The target is a sugar phosphate isomerase/epimerase from the Terrabacteria group.

Target sequence: MGYDGVELAGLYGYTPEKIKEMLEGIGLIPISAHVPYEELKNDLKGTVEKYRIIGCRYLVIPYLVEEKRYGTEAFDQFLKDVPVIAEECNKFGITLLYHNHDFEFARTKDGSYVLDFIYGQFPEQVLKAEIDTCWVKYSGVEPTAYMKQYANRCPVVHLKDYNGADPFEFRALGQGVQDISSLLETSIEIGAEWIIVEQDEHSGHSAMEDMRLSREYLRSLNW

Starting binder sequence: SEEEFLRKLKEEPGDGRIAPPLAGYASFDRQVKHTGEQFKLNYGPVETEEEYEKKLRKLLKYEPAGLNKEEKEELIKKVIEEWKKEQ

This is the structural model for those sequences.
Amino acid sequence: MGYDGVELAGLYGYTPEKIKEMLEGIGLIPISAHVPYEELKNDLKGTVEKYRIIGCRYLVIPYLVEEKRYGTEAFDQFLKDVPVIAEECNKFGITLLYHNHDFEFARTKDGSYVLDFIYGQFPEQVLKAEIDTCWVKYSGVEPTAYMKQYANRCPVVHLKDYNGADPFEFRALGQGVQDISSLLETSIEIGAEWIIVEQDEHSGHSAMEDMRLSREYLRSLNW
Amino acid sequence: SEEEFLRKLKEEPGDGRIAPPLAGYASFDRQVKHTGEQFKLNYGPVETEEEYEKKLRKLLKYEPAGLNKEEKEELIKKVIEEWKKEQ
């Protein structure tokens, strides 16, 4: 299909060495990994070591569970833990990112988006962005303008498409309401290194078919 | 197999910048085990199947990528079955 790397989302019982071996043997780059905050909190050094062995450039906190979001003691603890997590990552040239969903576009008591509040607590060398453009648009925020606020601070972008309707349904790239061409152009403009092509759920197609359709659509845009 | 899936992702020339998430494509048994472990890390112990299922569906609302609705429901069913064996 013409994909160049992967973003990991768990090791599923494989050792880091086995994951590295499989990806190297095929020629897929292990760009990044989604790693739950709780996994990092439970065993920071051991967890970072696994992804150091694999060779990830980025570790990404994908979200906080509802019980740990803005306004809780657990959220305050999360903010305190971020610099500690980042320090461990940075020892090995790994950059810590935070990935958004829709719920980070809730407002703080001072009226800012929770997502902007999270990034604003830290300098860029501690935490960078992995902006998910679909969840930005779904939240009623214009994604290209939002991405530009994080120029040179967003090395990885998630690119997803959806039907723009109720009930909500994900679509392969080019089959939904996202302006994929503008999102790609903006990704380059802001200095993103990698585009993650994601589709969380498949309707009417197999996962493999949708991934092929998405890759073909990007190829039609000269990607 | 997972290696077969990975080979299909690569088999054509790329542009050096495009990647999918590698989730939901592990063997079903590995996904069941992984999901149960993630539940324990996020929520700790729960007392009832009803509470477990509610929290499990919250945990899986955004994950794993690459499953259809039927596959996700089967994953939920099997994860609950494994949790019940541990009670």
């Amino acid at each position: 299909m013409g994909y160049d790397g992967v973003e990991l989302a768990g090791l599923y019982g494989y050792t880091p060495e086995k994951i590295k071996e499989m990806l190297e043997g095929i020629g897929l780059i292990p760009i990044s990994a989604h790693v739950p905050y709780e996994e990092l909190k439970n065993d920071l050094k051991g967890t970072v070591e696994k992804y150091r062995i694999i060779g990830c450039r980025y570790l990404v906190i994908p979200y906080l569970v509802e019980e740990k979001r803005y306004g809780t003691e657990a959220f305050d603890q999360f903010l305190k833990d971020v610099p500690v997590i980042a320090e461990e990552c940075n020892k090995f040239g790994i950059t810590l990112l935070y990935h958004n969903h829709d719920f980070e576009f809730a407002r703080t008591k001072d009226g800012s988006y929770v997502l902007d509040f999270i990034y604003g607590q830290f300098p860029e060398q501690v935490l960078k962005a992995e902006i998910d453009t679909c969840w930005v648009k779904y939240s009623g925020v214009e994604p290209t303008a939002y991405m530009k606020q994080y120029a040179n601070r967003c090395p990885v972008v998630h690119l997803k498409d959806y039907n723009g309707a109720d009930p909500f349904e994900f679509r392969a790239l080019g089959q939904g309401v996202q302006d994929i061409s503008s999102l790609l152009e903006t990704s380059i403009e802001i200095g993103a290194e990698w585009i993650i092509v994601e589709q969380d759920e498949h309707s009417g197609h197999s996962a493999m078919e949708d991934m092929r359709l998405s890759r073909e659509y990007l190829r039609s845009l000269n990607w | 197999s997972e290696e077969e899936f990975l080979r299909k992702l690569k088999e054509e020339p790329g542009d050096g910048r495009i990647a999918p998430p590698l989730a939901g494509y592990a063997s079903f048994d590995r996904q069941v085990k992984h999901t149960g472990e993630q539940f324990k890390l996020n929520y700790g112990p729960v007392e009832t199947e009803e509470e477990y299922e509610k929290k499990l569906r919250k945990l899986l609302k955004y994950e794993p990528a690459g499953l259809n609705k039927e596959e996700k429901e089967e994953l939920i069913k099997k994860v609950i079955e494994e949790w019940k064996k541990e009670q």

Every structure and binding outcome described here was computed rather than measured.

The first trial made the binder edits R30K and L41E, both in helix 2. R30 had hydrogen-bonded to the backbone of target Y12 and rested against Y14, while L41 lay against target E39 and N42. With these edits, the binder was predicted to hold the target more loosely than the starting design, which stayed the running best. K30 hydrogen-bonded to target Y14 but lost the backbone bond, and E41 touched target E38 and hydrogen-bonded to N42. Placing a carboxylate beside two target glutamates may have hurt, as may losing arginine's broad, flat guanidinium group.

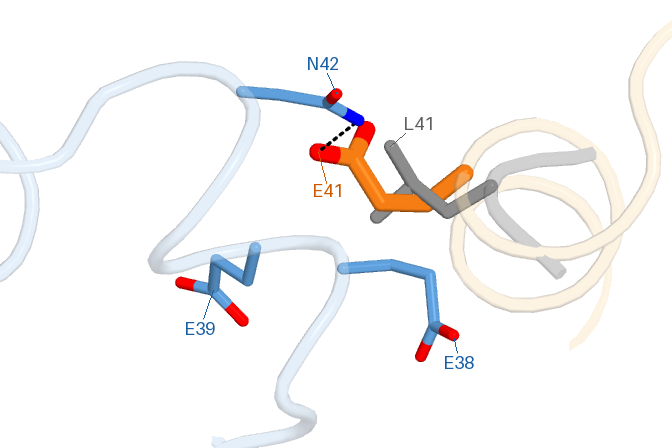
L41E beside target E38, E39 and N42, with the old side chain in gray, the new one in orange and the target's residues in blue. In every panel, a dashed line is a polar contact in that particular model; only those that persist from model to model count as bonds in the text.

Next came two loop edits, G16R and Y25I. The backbone of G16 had hydrogen-bonded to target D4, and Y25 had no lasting partner. For this variant, binding was expected to be weaker than the running best's. R16 reached target W223 and the backbone of N222, but the D4 bond disappeared, and binder D15 and R17 lost their own contacts with W223. I25 found no consistent partner. The arginine may have displaced its neighbors, though its effect wasn't tested alone.

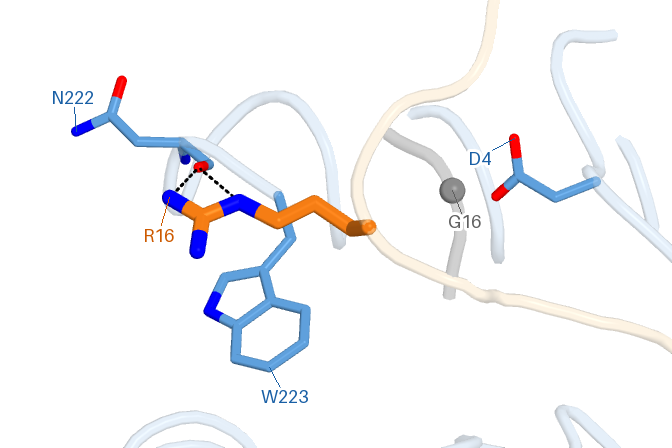
G16R with target D4, N222 and W223.

The third trial paired E2M in helix 1 with L67H in a loop. E2 had touched and hydrogen-bonded to target Y14, and L67 only grazed target D200, E201 and H202. Modelled in complex with the target, the variant seemed no different as a binder, and it was not kept. M2 stayed against Y14 without the hydrogen bond, while H67 touched target A207 and made a backbone bond with H202. Small gains and losses may have cancelled.

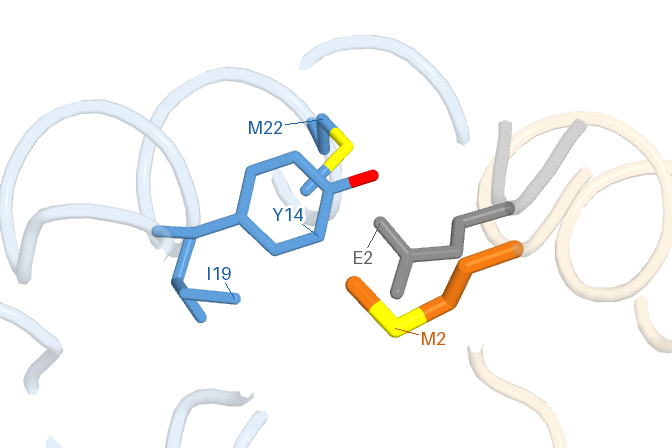
E2M with target Y14, I19 and M22.

D15N and N42F followed. Binder D15, in the loop before the strand, had formed a salt bridge with target R215 and touched W223. Its backbone bonded to target D4, with the two negative side chains close together. Binder N42, in helix 2, lay against target E38 and V65. With both edits applied, binding was predicted to strengthen, and this became the running best. N15 gave up the salt bridge but kept the D4 bond and the W223 contact, and F42 added target P36 to the old contacts. Relief of charge repulsion and a larger nonpolar surface were both plausible causes.

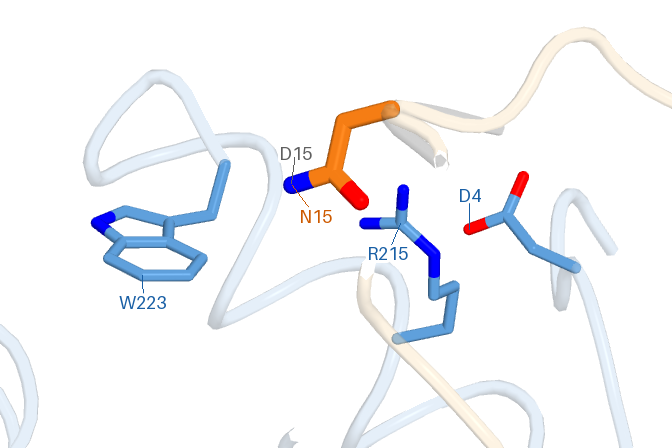
D15N with target D4, R215 and W223.

On that background, the next trial made F5I and E12S. F5, in helix 1, had nestled against target M208 and M211, and E12, in the following loop, touched target M1 and formed a salt bridge with R219. This form performed far worse than the running best in the prediction. Neither new residue held a steady contact, and binder L6 and L9 lost some hydrophobic contacts too. Removing the ring and the salt bridge together probably unseated helix 1.

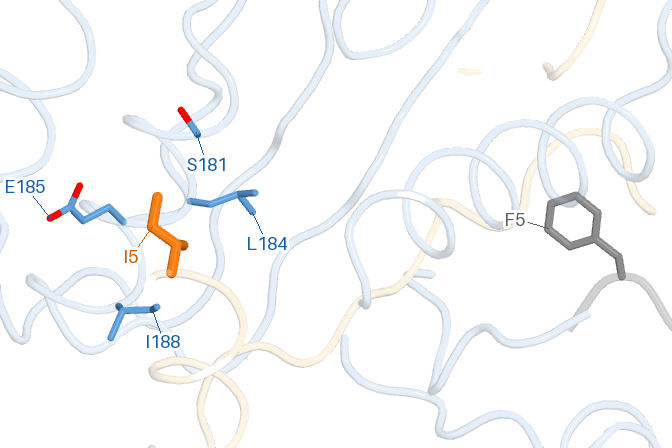
F5I with target S181, L184, E185 and I188, the old binder overlaid on the new pose.

The sixth trial combined P20V and E63D. P20, in the strand, had sat against target Y3, V6 and M211 and shared a backbone bond with E7. Loop residue E63 touched and hydrogen-bonded to target Y63. The variant was predicted to bind far more loosely than the running best. It could not be placed on the target with confidence, so there were no reliable contacts to explain the drop or assign it to either edit.

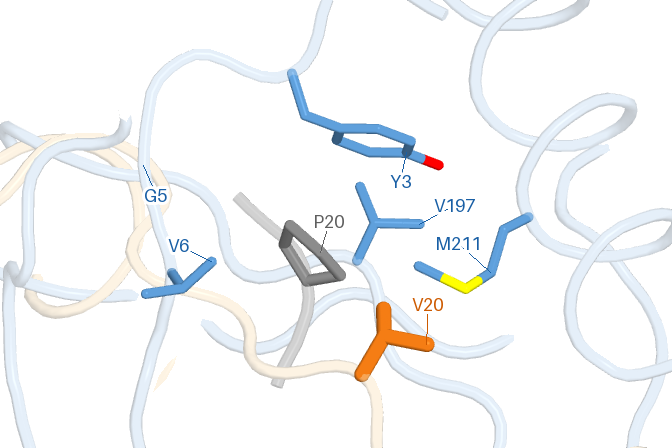
P20V, overlaid on the earlier design's pose, with target Y3, V6, V197 and M211.

Then came K8I in helix 1 and Q38W in helix 2. K8 had lain against target M208 and made a backbone bond with M1, while Q38 only brushed target P36. Expected binding was far weaker than the running best's. Again the prediction settled on no trustworthy arrangement. A β-branched residue can strain a helix and tryptophan needs a lot of room, but either explanation was only a guess.

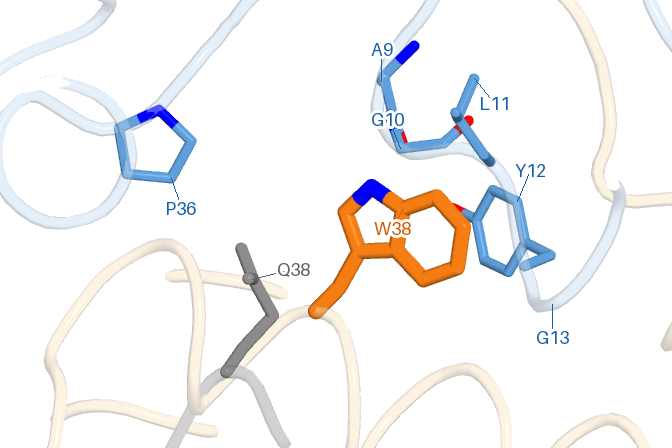
Q38W, overlaid on the earlier design's pose, with target A9 through G13 and P36.

The eighth trial made the loop edits R17Y and G24N. R17 had hydrogen-bonded to target D4, A192 and I195 and leaned on W223, whereas G24 just skimmed target Y12. In the modelled complex, the variant appeared a far weaker binder than the running best. Y17 made only glancing contacts and none of those hydrogen bonds, N24 scarcely reached target A207, and binder I18 lost contact with target I195. The entry to the strand probably loosened, although losing glycine's flexibility at position 24 could also have mattered.

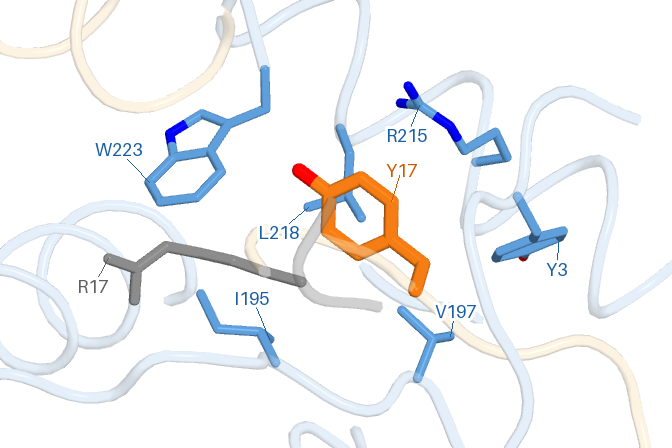
R17Y with target Y3, I195, R215 and W223, the old binder overlaid on the new pose.

N15V and P20Y were tried next. N15 had held target D4 through its backbone and touched W223, and P20 occupied the patch formed by target Y3, V6 and M211. With these edits, computed binding weakened sharply relative to the running best. V15 touched target I188 instead of its old partners. Y20 kept proline's contacts and added target L28 and a backbone bond with G5, but binder E2, E3 and F5 each lost an interaction. The large ring may have competed with helix 1 for space, or the change at position 15 may have rerouted the loop.

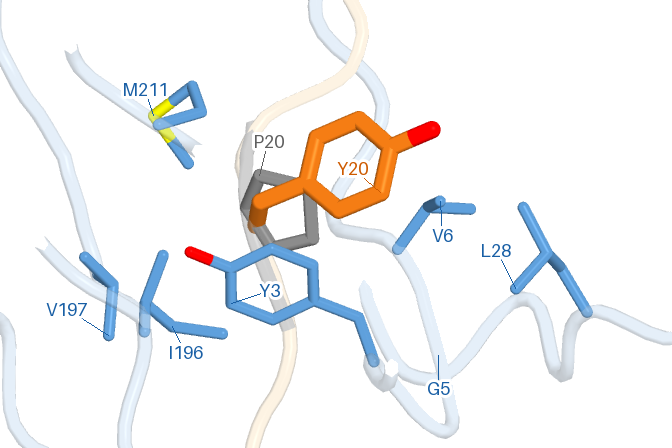
P20Y with target Y3, G5, V6, L28 and M211.

The tenth trial put E12L and N15I into the loop after helix 1, where E12 had engaged target M1 and R219, and N15 target D4 and W223. Against the target, this form was predicted to perform far worse than the running best. The binder shifted, with L12 landing on target I188 and I15 keeping only W223. Helix 1 lost interactions with target Y14, M22 and M208. This suggested that the loop's polar residues helped position the helix.

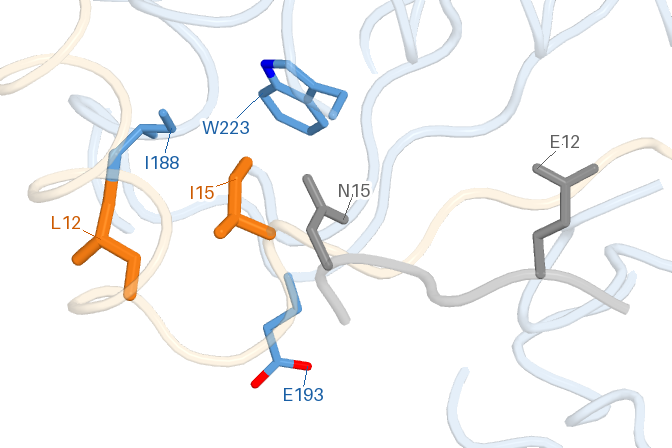
N15I and E12L with target I188, E193 and W223, the old binder overlaid on the new pose.

E12L was then paired with L9G. E12 had its contacts with target M1 and R219, while L9, in helix 1, fitted against target Y3, L28 and M211 and made backbone bonds with G2 and Y3. The prediction had this variant binding far more loosely than the running best. Neither G9 nor L12 kept a stable contact, and binder E2, E3 and F5 again lost interactions. Glycine removes a hydrophobic anchor and favors helices poorly, which likely contributed, but E12L could not be excluded.

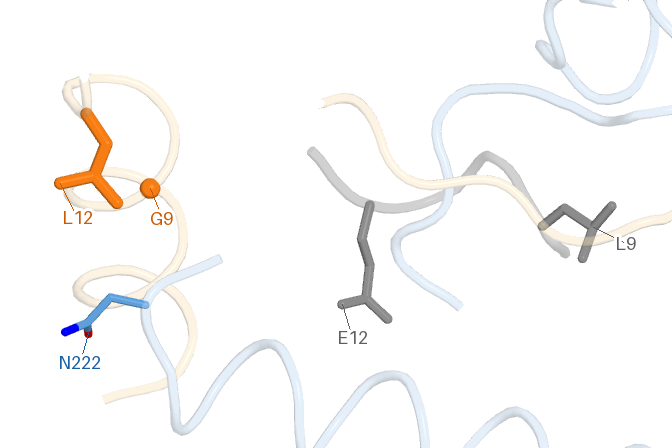
L9G and E12L with target N222, the old binder overlaid on the new pose.

The twelfth trial made the loop edits Y25F and A65T. In the running best, Y25 rested on target Y12, and A65 lightly touched target D200. Binding was expected to be stronger, and both edits were carried forward. F25 contacted both Y12 and Y14 of the target, while T65 still only grazed D200. Dropping the hydroxyl may have let the ring settle against the two tyrosines, though neither edit was isolated.

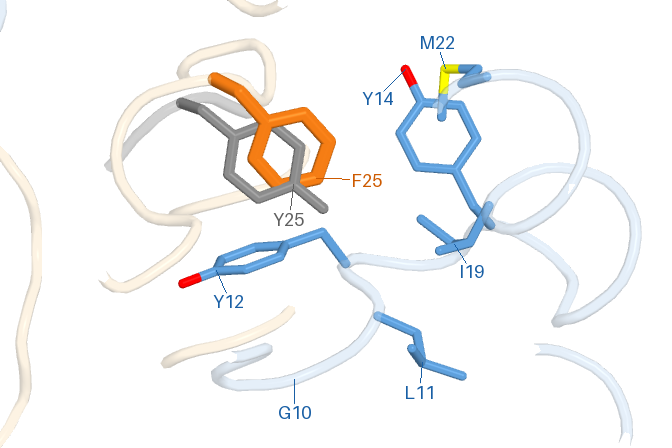
Y25F with target Y12, Y14, I19 and M22.

The following trial combined the loop edits P21Q, F25M and P64S. P21 had lain against target I196 and E198, F25 against the two tyrosines, and P64 only faintly met target A9, Y12 and E198. Modelled with the target, the variant seemed a stronger binder and became the running best. Q21 hydrogen-bonded to target E7 and H34 and made a backbone bond with V197. S64 hydrogen-bonded to target E198 and D200, and M25 had no persistent contact. Proline cannot donate a hydrogen bond, so supplying donors to this largely acidic region plausibly outweighed the lost ring contacts.

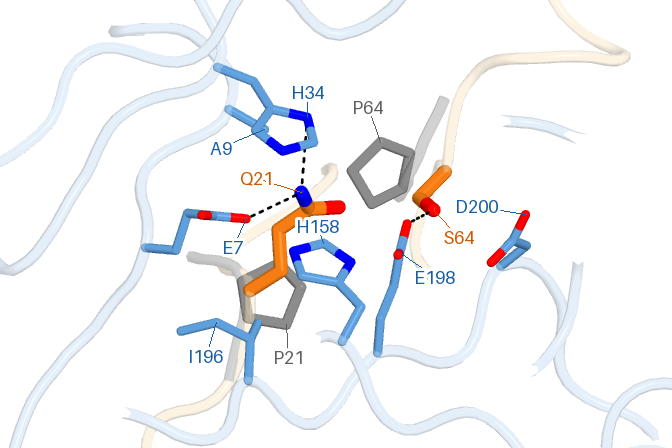
P21Q and P64S with target E7, A9, H34, E198 and D200.

I18Y and L41H came next. I18, in the strand, had filled a pocket lined by target Y3, I195, R215, L218 and W223, and L41 lay against target P36, E38 and E39. With the edits applied, binding was predicted to weaken relative to the running best. Y18 kept those pocket contacts and reached target L184 but lost one hydrogen bond to D4, while H41 lost target E38. Binder P13 and N15 also lost contacts, so the larger ring may have nudged the preceding loop. Histidine may also have fitted less well than leucine.

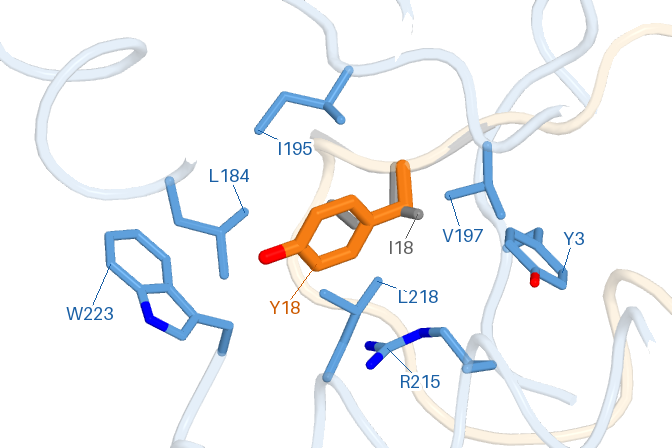
I18Y with target Y3, L184, I195, R215, L218 and W223.

The fifteenth trial made P20V, M25F and S64P. P20 had contacted target Y3, V6 and M211, M25 had no regular partner, and S64 bonded to target E198 and D200. This form was predicted to perform on a par with the running best and was not adopted. V20 sat against target Y3, V197 and M211, with backbone bonds to G5 and E7. F25 regained the tyrosines, and P64 touched D200 without hydrogen bonds. Because reverting positions 25 and 64 cost nothing evident, Q21 looked like the main source of the earlier gain, unless V20 compensated. Tolerance of valine also cast suspicion on E63D in the sixth trial, although the background differed.

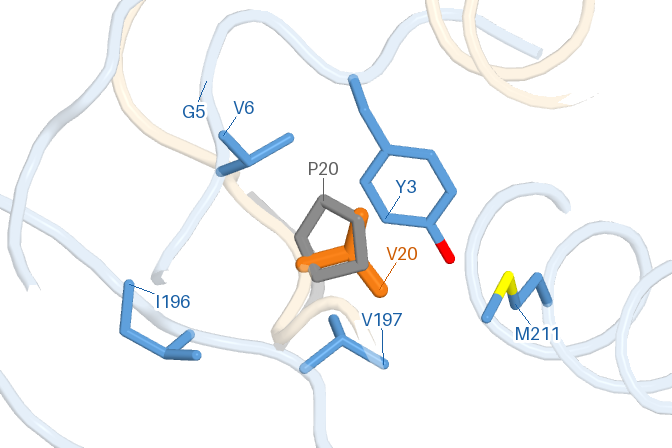
P20V with target Y3, G5, V6, V197 and M211.

The best design overall came from the thirteenth trial. It carried D15N, P21Q, Y25M, N42F, P64S and A65T, had a confidently modelled interface, and was predicted to bind far better than the start.

Final binder sequence: SEEEFLRKLKEEPGNGRIAPQLAGMASFDRQVKHTGEQFKLFYGPVETEEEYEKKLRKLLKYESTGLNKEEKEELIKKVIEEWKKEQ

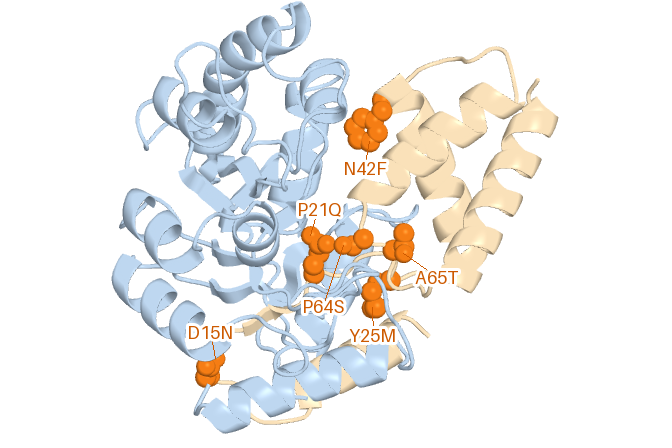
The whole final complex, with the target in pale blue, the binder in pale orange and side chains that differ from the start as orange spheres.

For this target, the predictions favored a binder whose residues 17 to 22 paired backbone to backbone with target D4, E7, I195 and V197, with isoleucine at 18 and a compact proline or valine at 20. Alongside, hydrophobic F5, L6 and L9 in helix 1 covered target Y3, L23, L28, M208 and M211. The better designs had neutral, polar asparagine at 15 beside target D4, glutamine at 21 to bond with target E7 and H34, and nonpolar residues at 41 and 42 over target P36. They retained binder E12, G16, R17, R30 and E63, while positions 2, 25, 64 and 67 allowed some variety. Since edits always came in groups, the warnings are tentative: the predictions disfavored shrinking the helix 1 anchors, making positions 12 and 15 hydrophobic, putting tyrosine at 17, 18 or 20, and placing acidic side chains next to the target's own.